# An antibody Fv against a bacterial cupin

The starting design is an antibody Fv set against a bacterial cupin type-2 domain-containing protein.

Target: MLTGLHGEKMMMALNATLPGHTVPLHSHPHEQVGMVYAGKAALRIGDEERTVQKGDFYRIPANTPHSDTCVGDEPFVMLDIFYPVREDFIEKFKRVP

Starting design: VH: QVQLVQSGAEVKKPGSSVKVSCKASGGTRSLKIASWVRQAPGQGLEWMGWIIFKYDLTNYAQKFQGRVIITADESSNTAYMELNSLKSEDTAVYYCAKDSRLKKKDDGDKKGYAIDIWGQGTMVTVSS VL: DIVLTQTPLSLPVSLGDQASISCRSSQSLDTGYFGSNLHWYLQKPGQSPKLLIYKTSNRASGVPDRFSGSGSGTDFTLKISRVEAEDLGVYFCSQGAHGSPTTFGAGTKLELK

Co-folded model of the target and the binder:
Amino acid sequence: MLTGLHGEKMMMALNATLPGHTVPLHSHPHEQVGMVYAGKAALRIGDEERTVQKGDFYRIPANTPHSDTCVGDEPFVMLDIFYPVREDFIEKFKRVP
Amino acid sequence: QVQLVQSGAEVKKPGSSVKVSCKASGGTRSLKIASWVRQAPGQGLEWMGWIIFKYDLTNYAQKFQGRVIITADESSNTAYMELNSLKSEDTAVYYCAKDSRLKKKDDGDKKGYAIDIWGQGTMVTVSS
Amino acid sequence: DIVLTQTPLSLPVSLGDQASISCRSSQSLDTGYFGSNLHWYLQKPGQSPKLLIYKTSNRASGVPDRFSGSGSGTDFTLKISRVEAEDLGVYFCSQGAHGSPTTFGAGTKLELK
């Protein structure tokens, strides 16, 4: 099963927010680009907020505060690419060696 | 009404593994997202992780990362939790639980969701 | 991880008393939406937890109106206006929407004096 993978410098991950859940405002030094893989959310990036749905693209510059709230009845799933690699995520990707 | 029925109690030796099942029954709704929570005797509740069936996406509590494997079989409406390298402190009741939509509100992001339906619990005893 | 601190840990009462249980979060649980994702459960001896209150103040289906929840930010309260025998047990607060992992308070045992 794949929840993500990484090369030397970049990481690709699926992340999910459960219905009715909010990932609060946070930031990280990693640049993040991605698309909505499934579901619908209110996505805040910096001072802008918009509702996003499957197929929408987004960019989160390094150190930019962002948050999301899953507004649909299905999980909000993001396909994200990070530069540099999110080292805090690496152990979460290993299910079987 | 949806019910979560878990597999029976188990007695295990240290160093072994246990796999607990949780099958949703009753009603017509599938179990789409399942959470696992444990409770040691006389202790509080400890979240272990969740799984989204459709995407086979899991999120584990850091404490269990590397020891817990949560899986699902969407066709049988069943979730599984496997805990490896058992220790005596893993003696607990293990619950599966389901998030439910609890209040419909069409005014934007005002819907309520929470863990609502709990299985009956599975006692796992780890003894030498 | 977000830590939820419940007080008191034991709450002796007589039937008919008012009861009040506090849950304090190590971080604000405000989302900018209706209610914070702070929930309350009751667990009776030998039983699974049962949802009482979700998103701070909303009673789950079948929960009597003598139960009420309130709070915001870091401070949340569950109140029982008139304790009945069926209300005895351990009460837990919980949160799950503010990053991983989901966390629970240590519990408050509501018991007869």

Binder residues carry H: or L: for the heavy or light chain, numbered sequentially along each, and target residues have no prefix. Every structure and effect described here comes from computer modelling, not from measurement.

The heavy chain's CDR-H2 lies across target strand residues L14, Y37, A38 and V77, while H:I33, H:W50 and H:I52 gather around L18. CDR-H3 meets the acidic D73, and the light chain follows the loop from G20 to P24.

## 1. What does H:Y113W + L:Y33M + L:N37G do?

H:Y113 rests on P19 and G20 and hydrogen-bonds to D73. L:Y33 bonds to E49 and touches T69, and L:N37 bonds to the G20 backbone. The combination is predicted to be very harmful, leaving no reliable pose. Losing these polar groups together may be responsible, but no mutation can be singled out.

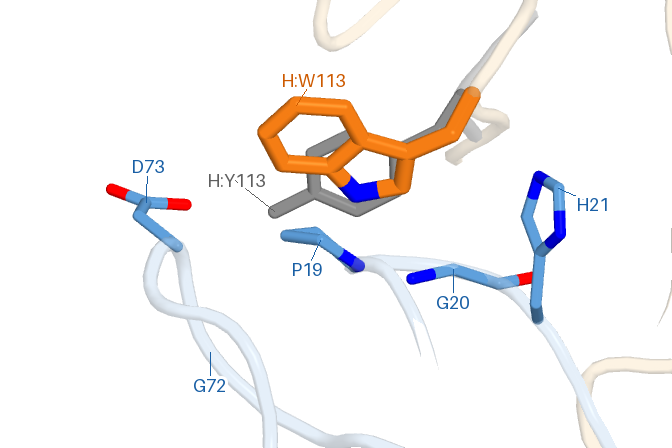
H:Y113W is shown near P19, G20 and D73, with the old side chain gray, the new one orange and target residues blue. In every panel, a dashed line is a polar contact in that particular model; the text goes by what most predictions agree on, which may be fewer bonds.

## 2. How does H:D56N fare?

H:D56, in CDR-H2, lies against M1. The calculation strongly disfavors asparagine and settles on no dependable binding mode. The mutation removes a charge while keeping nearly the same shape, and the M1 contact does not explain so large an effect.

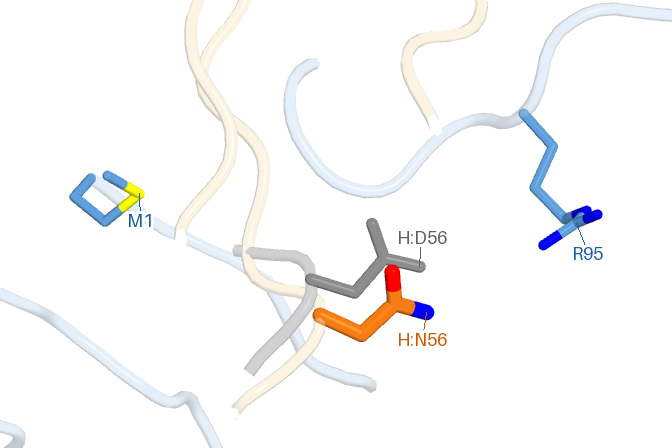
H:D56N is shown with M1 and R95.

## 3. What follows from H:D109F?

H:D109 sits in CDR-H3 without a lasting target contact. Phenylalanine is predicted to diminish binding sharply, and the placement becomes uncertain. Contacts offer no explanation, though an exposed aromatic ring might alter the loop's shape.

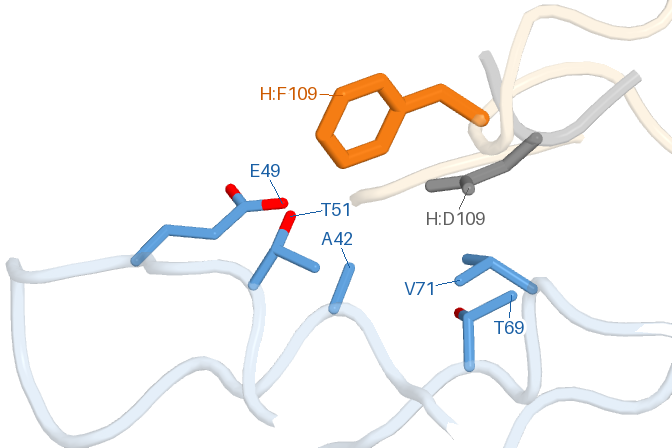
H:D109F is shown with A42, E49, T69 and V71.

## 4. What about L:N37L?

L:N37, in CDR-L1, hydrogen-bonds to the G20 backbone. Leucine is predicted to be harmless but no better, so the parent sequence stands. It leans on H21, and L:H98 gains a backbone bond to T22, perhaps offsetting the lost bond.

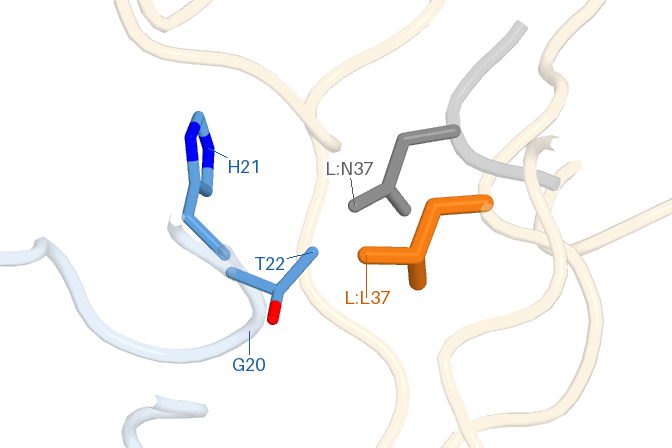
L:N37L is shown with G20, H21 and T22.

## 5. How does H:Y55V compare?

The H:Y55 ring covers Y37, A38 and V77. Valine is computed to be highly unfavorable, with no trustworthy pose. It is hydrophobic but probably too short to span this patch.

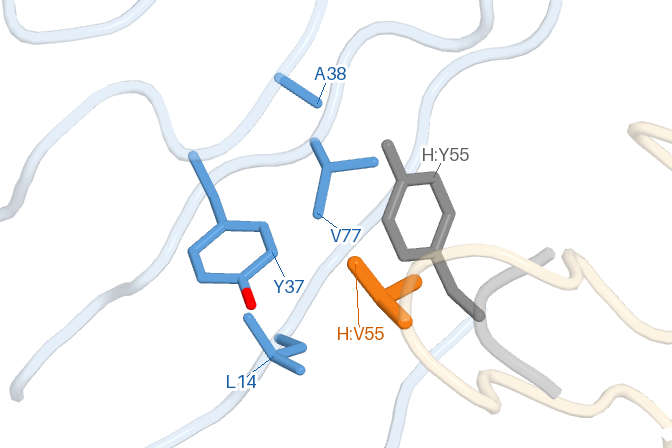
H:Y55V is shown with Y37, A38 and V77.

## 6. What happens with H:L57F?

H:L57 nestles among T3, L14 and V77. This candidate is strongly disfavored by the calculation, and its position on the target is unresolved. A rigid ring may be too bulky for a space that holds leucine.

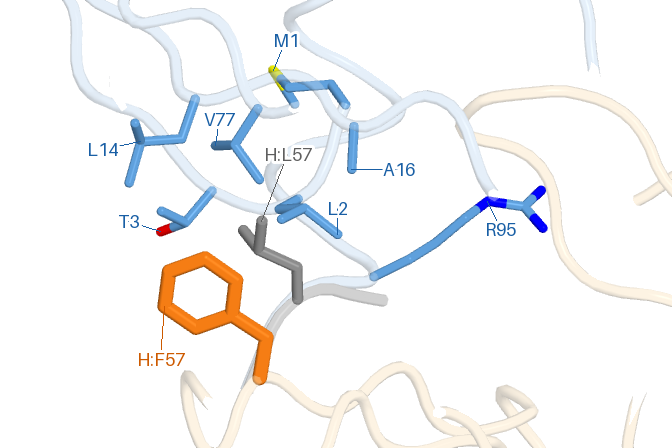
H:L57F is shown with T3, L14, A16 and V77.

## 7. What is the effect of L:P101V?

L:P101, in CDR-L3, makes no consistent contact with the target. The mutation is predicted to be helpful and joins the parent sequence. Valine makes none either, but H:D56 gains a salt bridge to K94 and L:F34 reaches C70, while H:I33 leaves P75 and L:T31 leaves T22. Removing proline's backbone constraint may let the Fv settle differently.

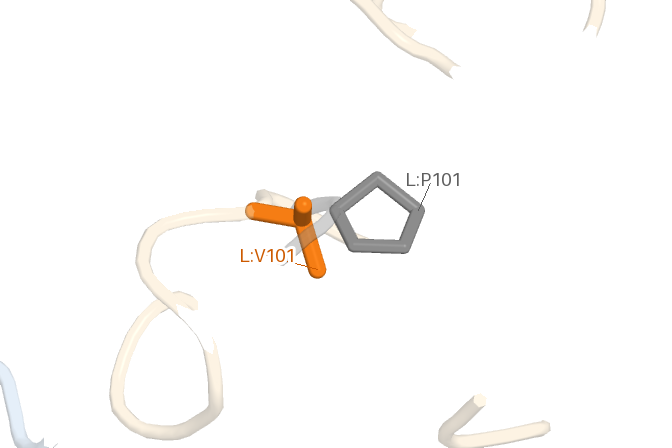
L:P101V is shown with the old binder laid onto the new pose and no target residue near enough to draw.

## 8. Where does L:S100N lead?

L:S100 only grazes A16, T17, L18, H21 and T22. Asparagine is predicted to boost binding and is carried forward. It hydrogen-bonds to the backbone of A16 and L18, touches T17, and bonds to H21 through its own backbone, although L:N37 releases G20. The longer amide, both donor and acceptor, seems to reach main-chain groups that serine cannot.

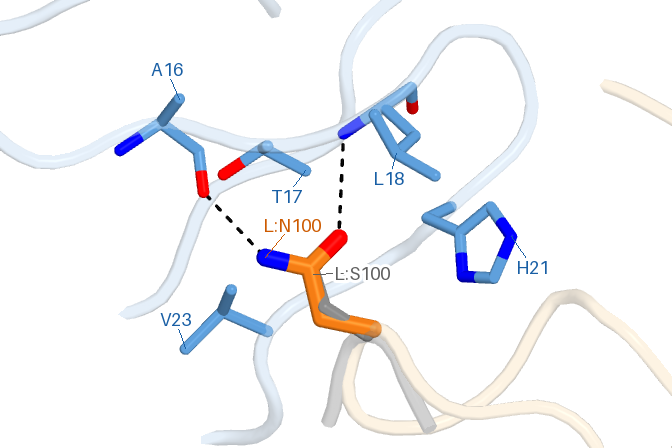
L:S100N is shown with A16, T17, L18 and H21.

## 9. What does L:G96K bring?

The backbone of L:G96, in CDR-L3, hydrogen-bonds to H21. Lysine is computed to be unfavorable. It keeps that bond and presses against H21, while L:N100 loses its own H21 bond and L:N37 regains G20. There may be little room for a long side chain here.

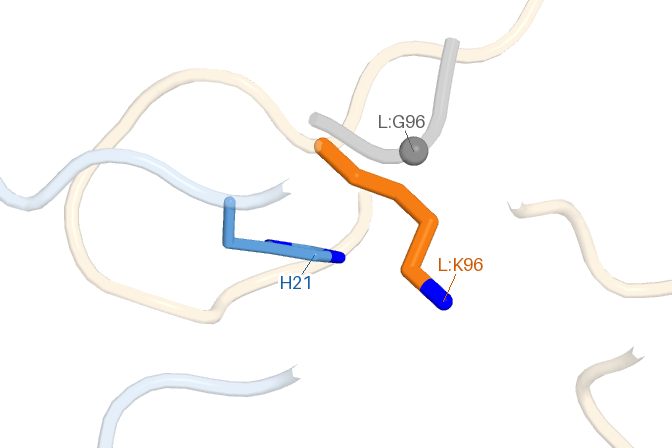
L:G96K is shown beside H21.

## 10. How does H:I33K + H:T58E + L:N100H turn out?

H:I33 touches L18, and H:T58 bonds to the M1 backbone and contacts M1 and K94. L:N100 bonds to A16, L18 and H21. Together the mutations are predicted to be very harmful, and no credible pose emerges. A charge beside hydrophobic L18 and the loss of the amide are both plausible, unseparated causes.

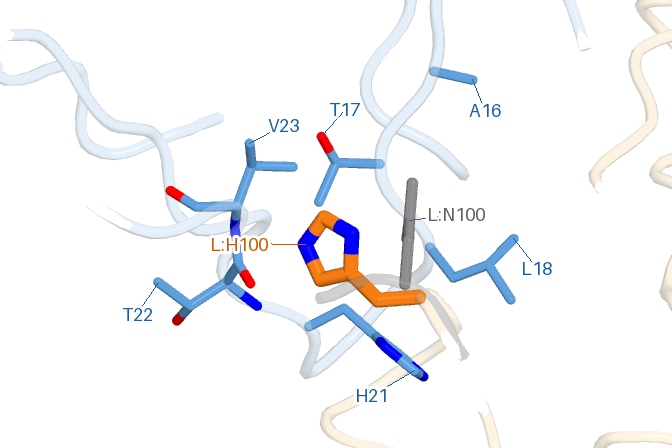
L:N100H is shown on the earlier design's pose, with A16, T17, L18 and H21.

## 11. What comes of L:A97Q?

L:A97 pairs with T22, backbone to backbone. Glutamine is computed to be neutral and is not adopted. The pairing survives amid small shifts around G20 and H21, suggesting that this position works mainly through its backbone.

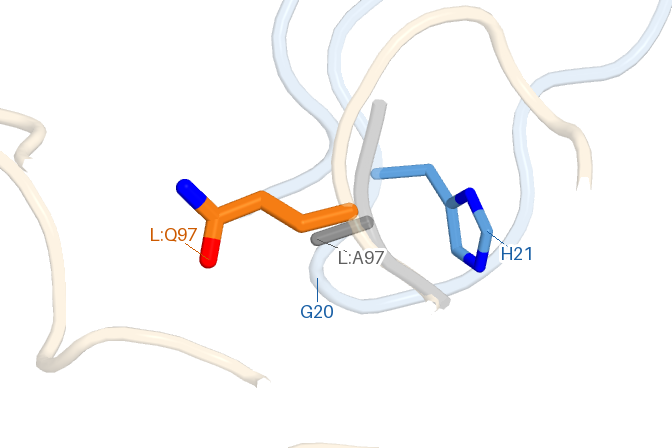
L:A97Q is shown with G20 and H21.

## 12. What about H:T58Q + H:R101Y + L:G96Y?

H:T58 contacts M1 and K94, H:R101 forms a salt bridge with D73, and L:G96 bonds to H21. The calculation disfavors this candidate. Glutamine bonds to K94, but the tyrosines merely rest on D73 and H21, and H:K111 and H:Y113 also lose their bonds to D73. Stripping D73 of polar partners or crowding H21 could each contribute.

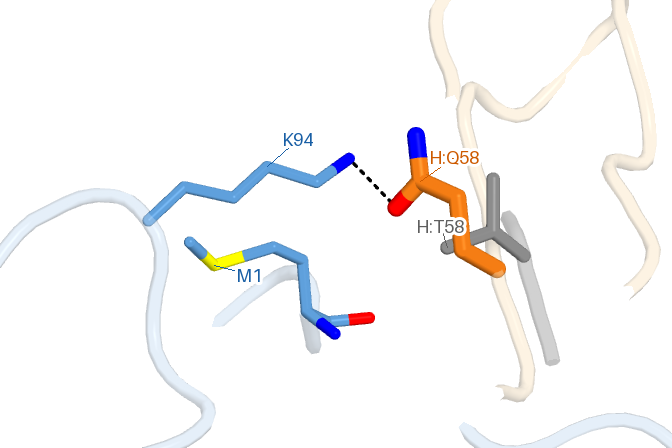
H:T58Q is shown with M1 and K94.

## 13. What does H:T58Y + L:A97H + L:N100L do?

In the parent sequence, H:T58 bonds to M1, L:A97 to T22, and L:N100 to A16, L18 and H21. The predicted result is a large loss of binding. Tyrosine reaches K92 and R95, histidine only brushes H21 and T22, and leucine meets M1. The Fv appears to shift as CDR-L3 loses these hydrogen bonds, though no single mutation can be blamed.

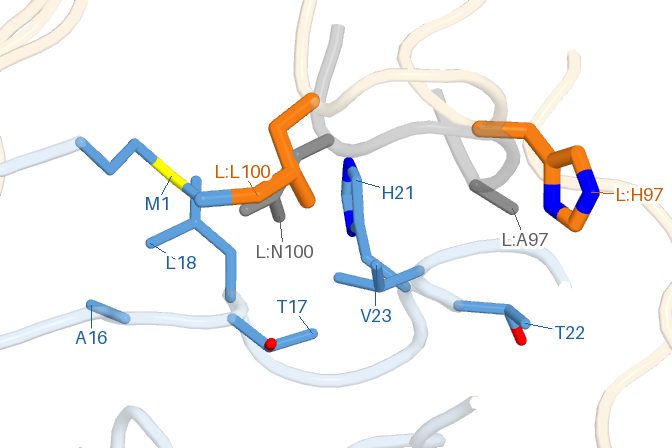
L:N100L + L:A97H is shown with M1, A16, L18, H21 and T22.

## 14. How does L:G99N fare?

L:G99 also pairs with the T22 backbone. Asparagine is predicted to be harmless, without a gain, and the parent sequence is unchanged. It keeps the pairing and touches P24, while H:Y113 loses its G20 contact and D73 bond. These changes may roughly cancel.

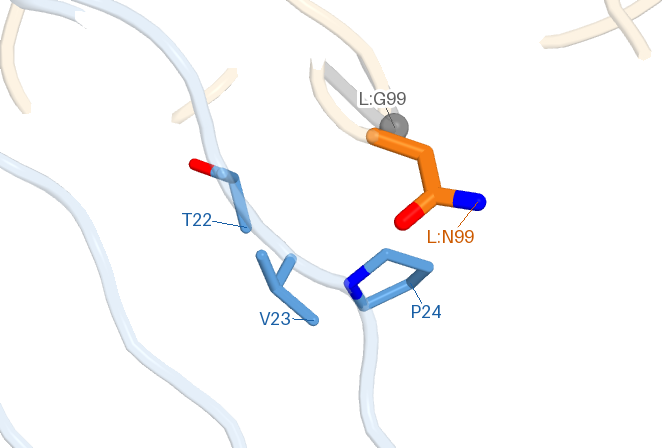
L:G99N is shown with T22, V23 and P24.

## 15. What happens with H:Y55R?

H:Y55 lies over Y37, A38 and V77. Arginine is computed to be highly unfavorable. It bonds to and rests on Y37 but gives up A38 and V77, and H:L57 slips off L14. Together with the valine result, this suggests the patch needs a broad, largely nonpolar surface.

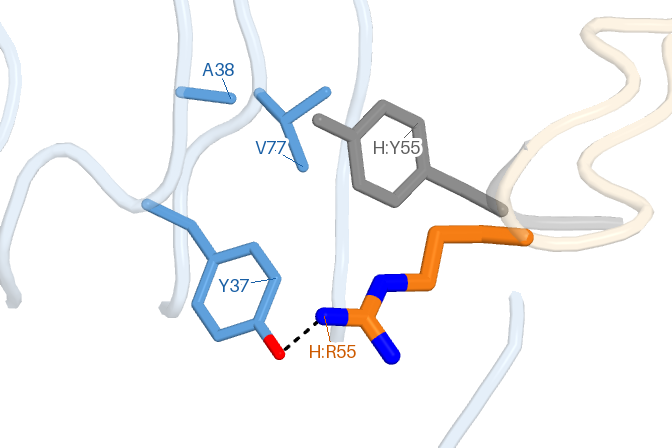
H:Y55R is shown with Y37, A38 and V77.

## 16. How does H:D56G + H:L57I + L:Y33L compare?

H:D56 forms a salt bridge with K94, and H:L57 touches T3, L14 and V77. L:Y33 bonds to E49 and contacts A42, T69 and V71. This candidate is favored by the calculation and becomes the parent sequence.

Isoleucine sits against L14, A16 and V77, glycine hardly reaches T3, and the new leucine has no stable contact. L:N100 gains V23, while H:T58 loses its M1 bond. Glycine's flexibility may help isoleucine settle onto the strands, but the credit cannot be divided.

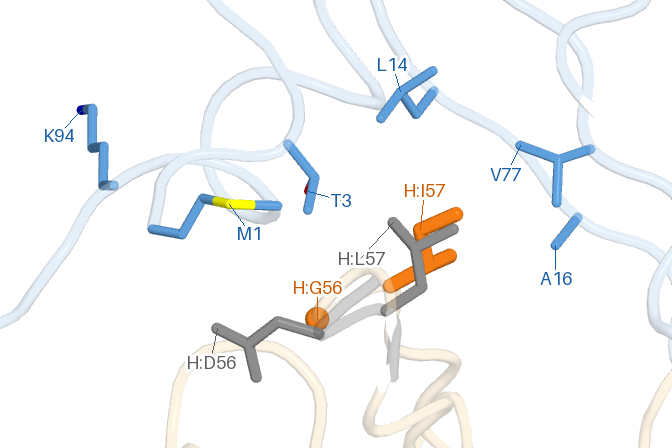
H:L57I + H:D56G is shown with T3, L14, A16, V77 and K94.

## 17. What is the effect of H:R101T?

H:R101, in CDR-H3, rests against D73 in a salt bridge. Threonine is computed to make little difference, so arginine stays. The short side chain scarcely reaches D73, but H:K111 and H:Y113 may be partners enough.

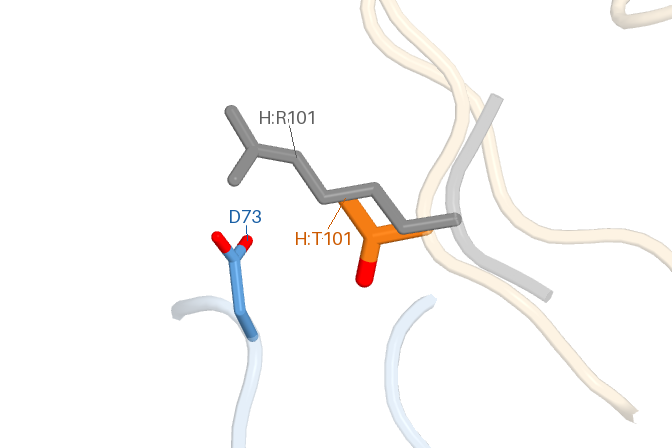
H:R101T is shown beside D73.

## Which design comes out on top?

Candidate 16 does, carrying H:D56G + H:L57I + L:Y33L + L:S100N + L:P101V. It is predicted to bind far better than the start, with a confidently modelled interface.

Final design: VH: QVQLVQSGAEVKKPGSSVKVSCKASGGTRSLKIASWVRQAPGQGLEWMGWIIFKYGITNYAQKFQGRVIITADESSNTAYMELNSLKSEDTAVYYCAKDSRLKKKDDGDKKGYAIDIWGQGTMVTVSS VL: DIVLTQTPLSLPVSLGDQASISCRSSQSLDTGLFGSNLHWYLQKPGQSPKLLIYKTSNRASGVPDRFSGSGSGTDFTLKISRVEAEDLGVYFCSQGAHGNVTTFGAGTKLELK

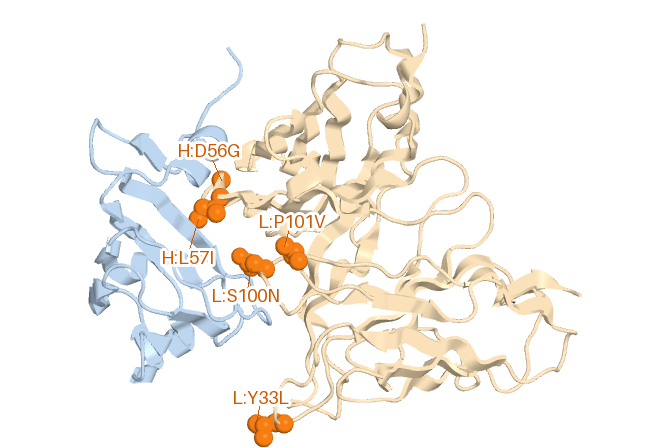
The final complex is shown with the target pale blue, the binder pale orange and the changed side chains as orange spheres.

## What does this target want from a binder?

The predictions favor nonpolar cover on the strands: an aromatic H:Y55 over Y37 and V77, and a branched aliphatic residue at H:57 against L14, A16 and V77. Hydrophobic H:I33, H:W50 and H:I52 surround L18 in the best model.

Along A16 to T22, they favor backbone hydrogen bonding from CDR-L3, with asparagine at L:100, glycine at L:96 and valine over proline at L:101. D73 keeps a positive partner in H:K111 and a hydrogen bond from H:Y113, while the H:R101 salt bridge appears dispensable.

The calculations argue against valine or arginine at H:55, phenylalanine at H:57 or H:109, and long side chains at L:96. Asparagine at H:56 is also disfavored, although glycine there is part of the best design.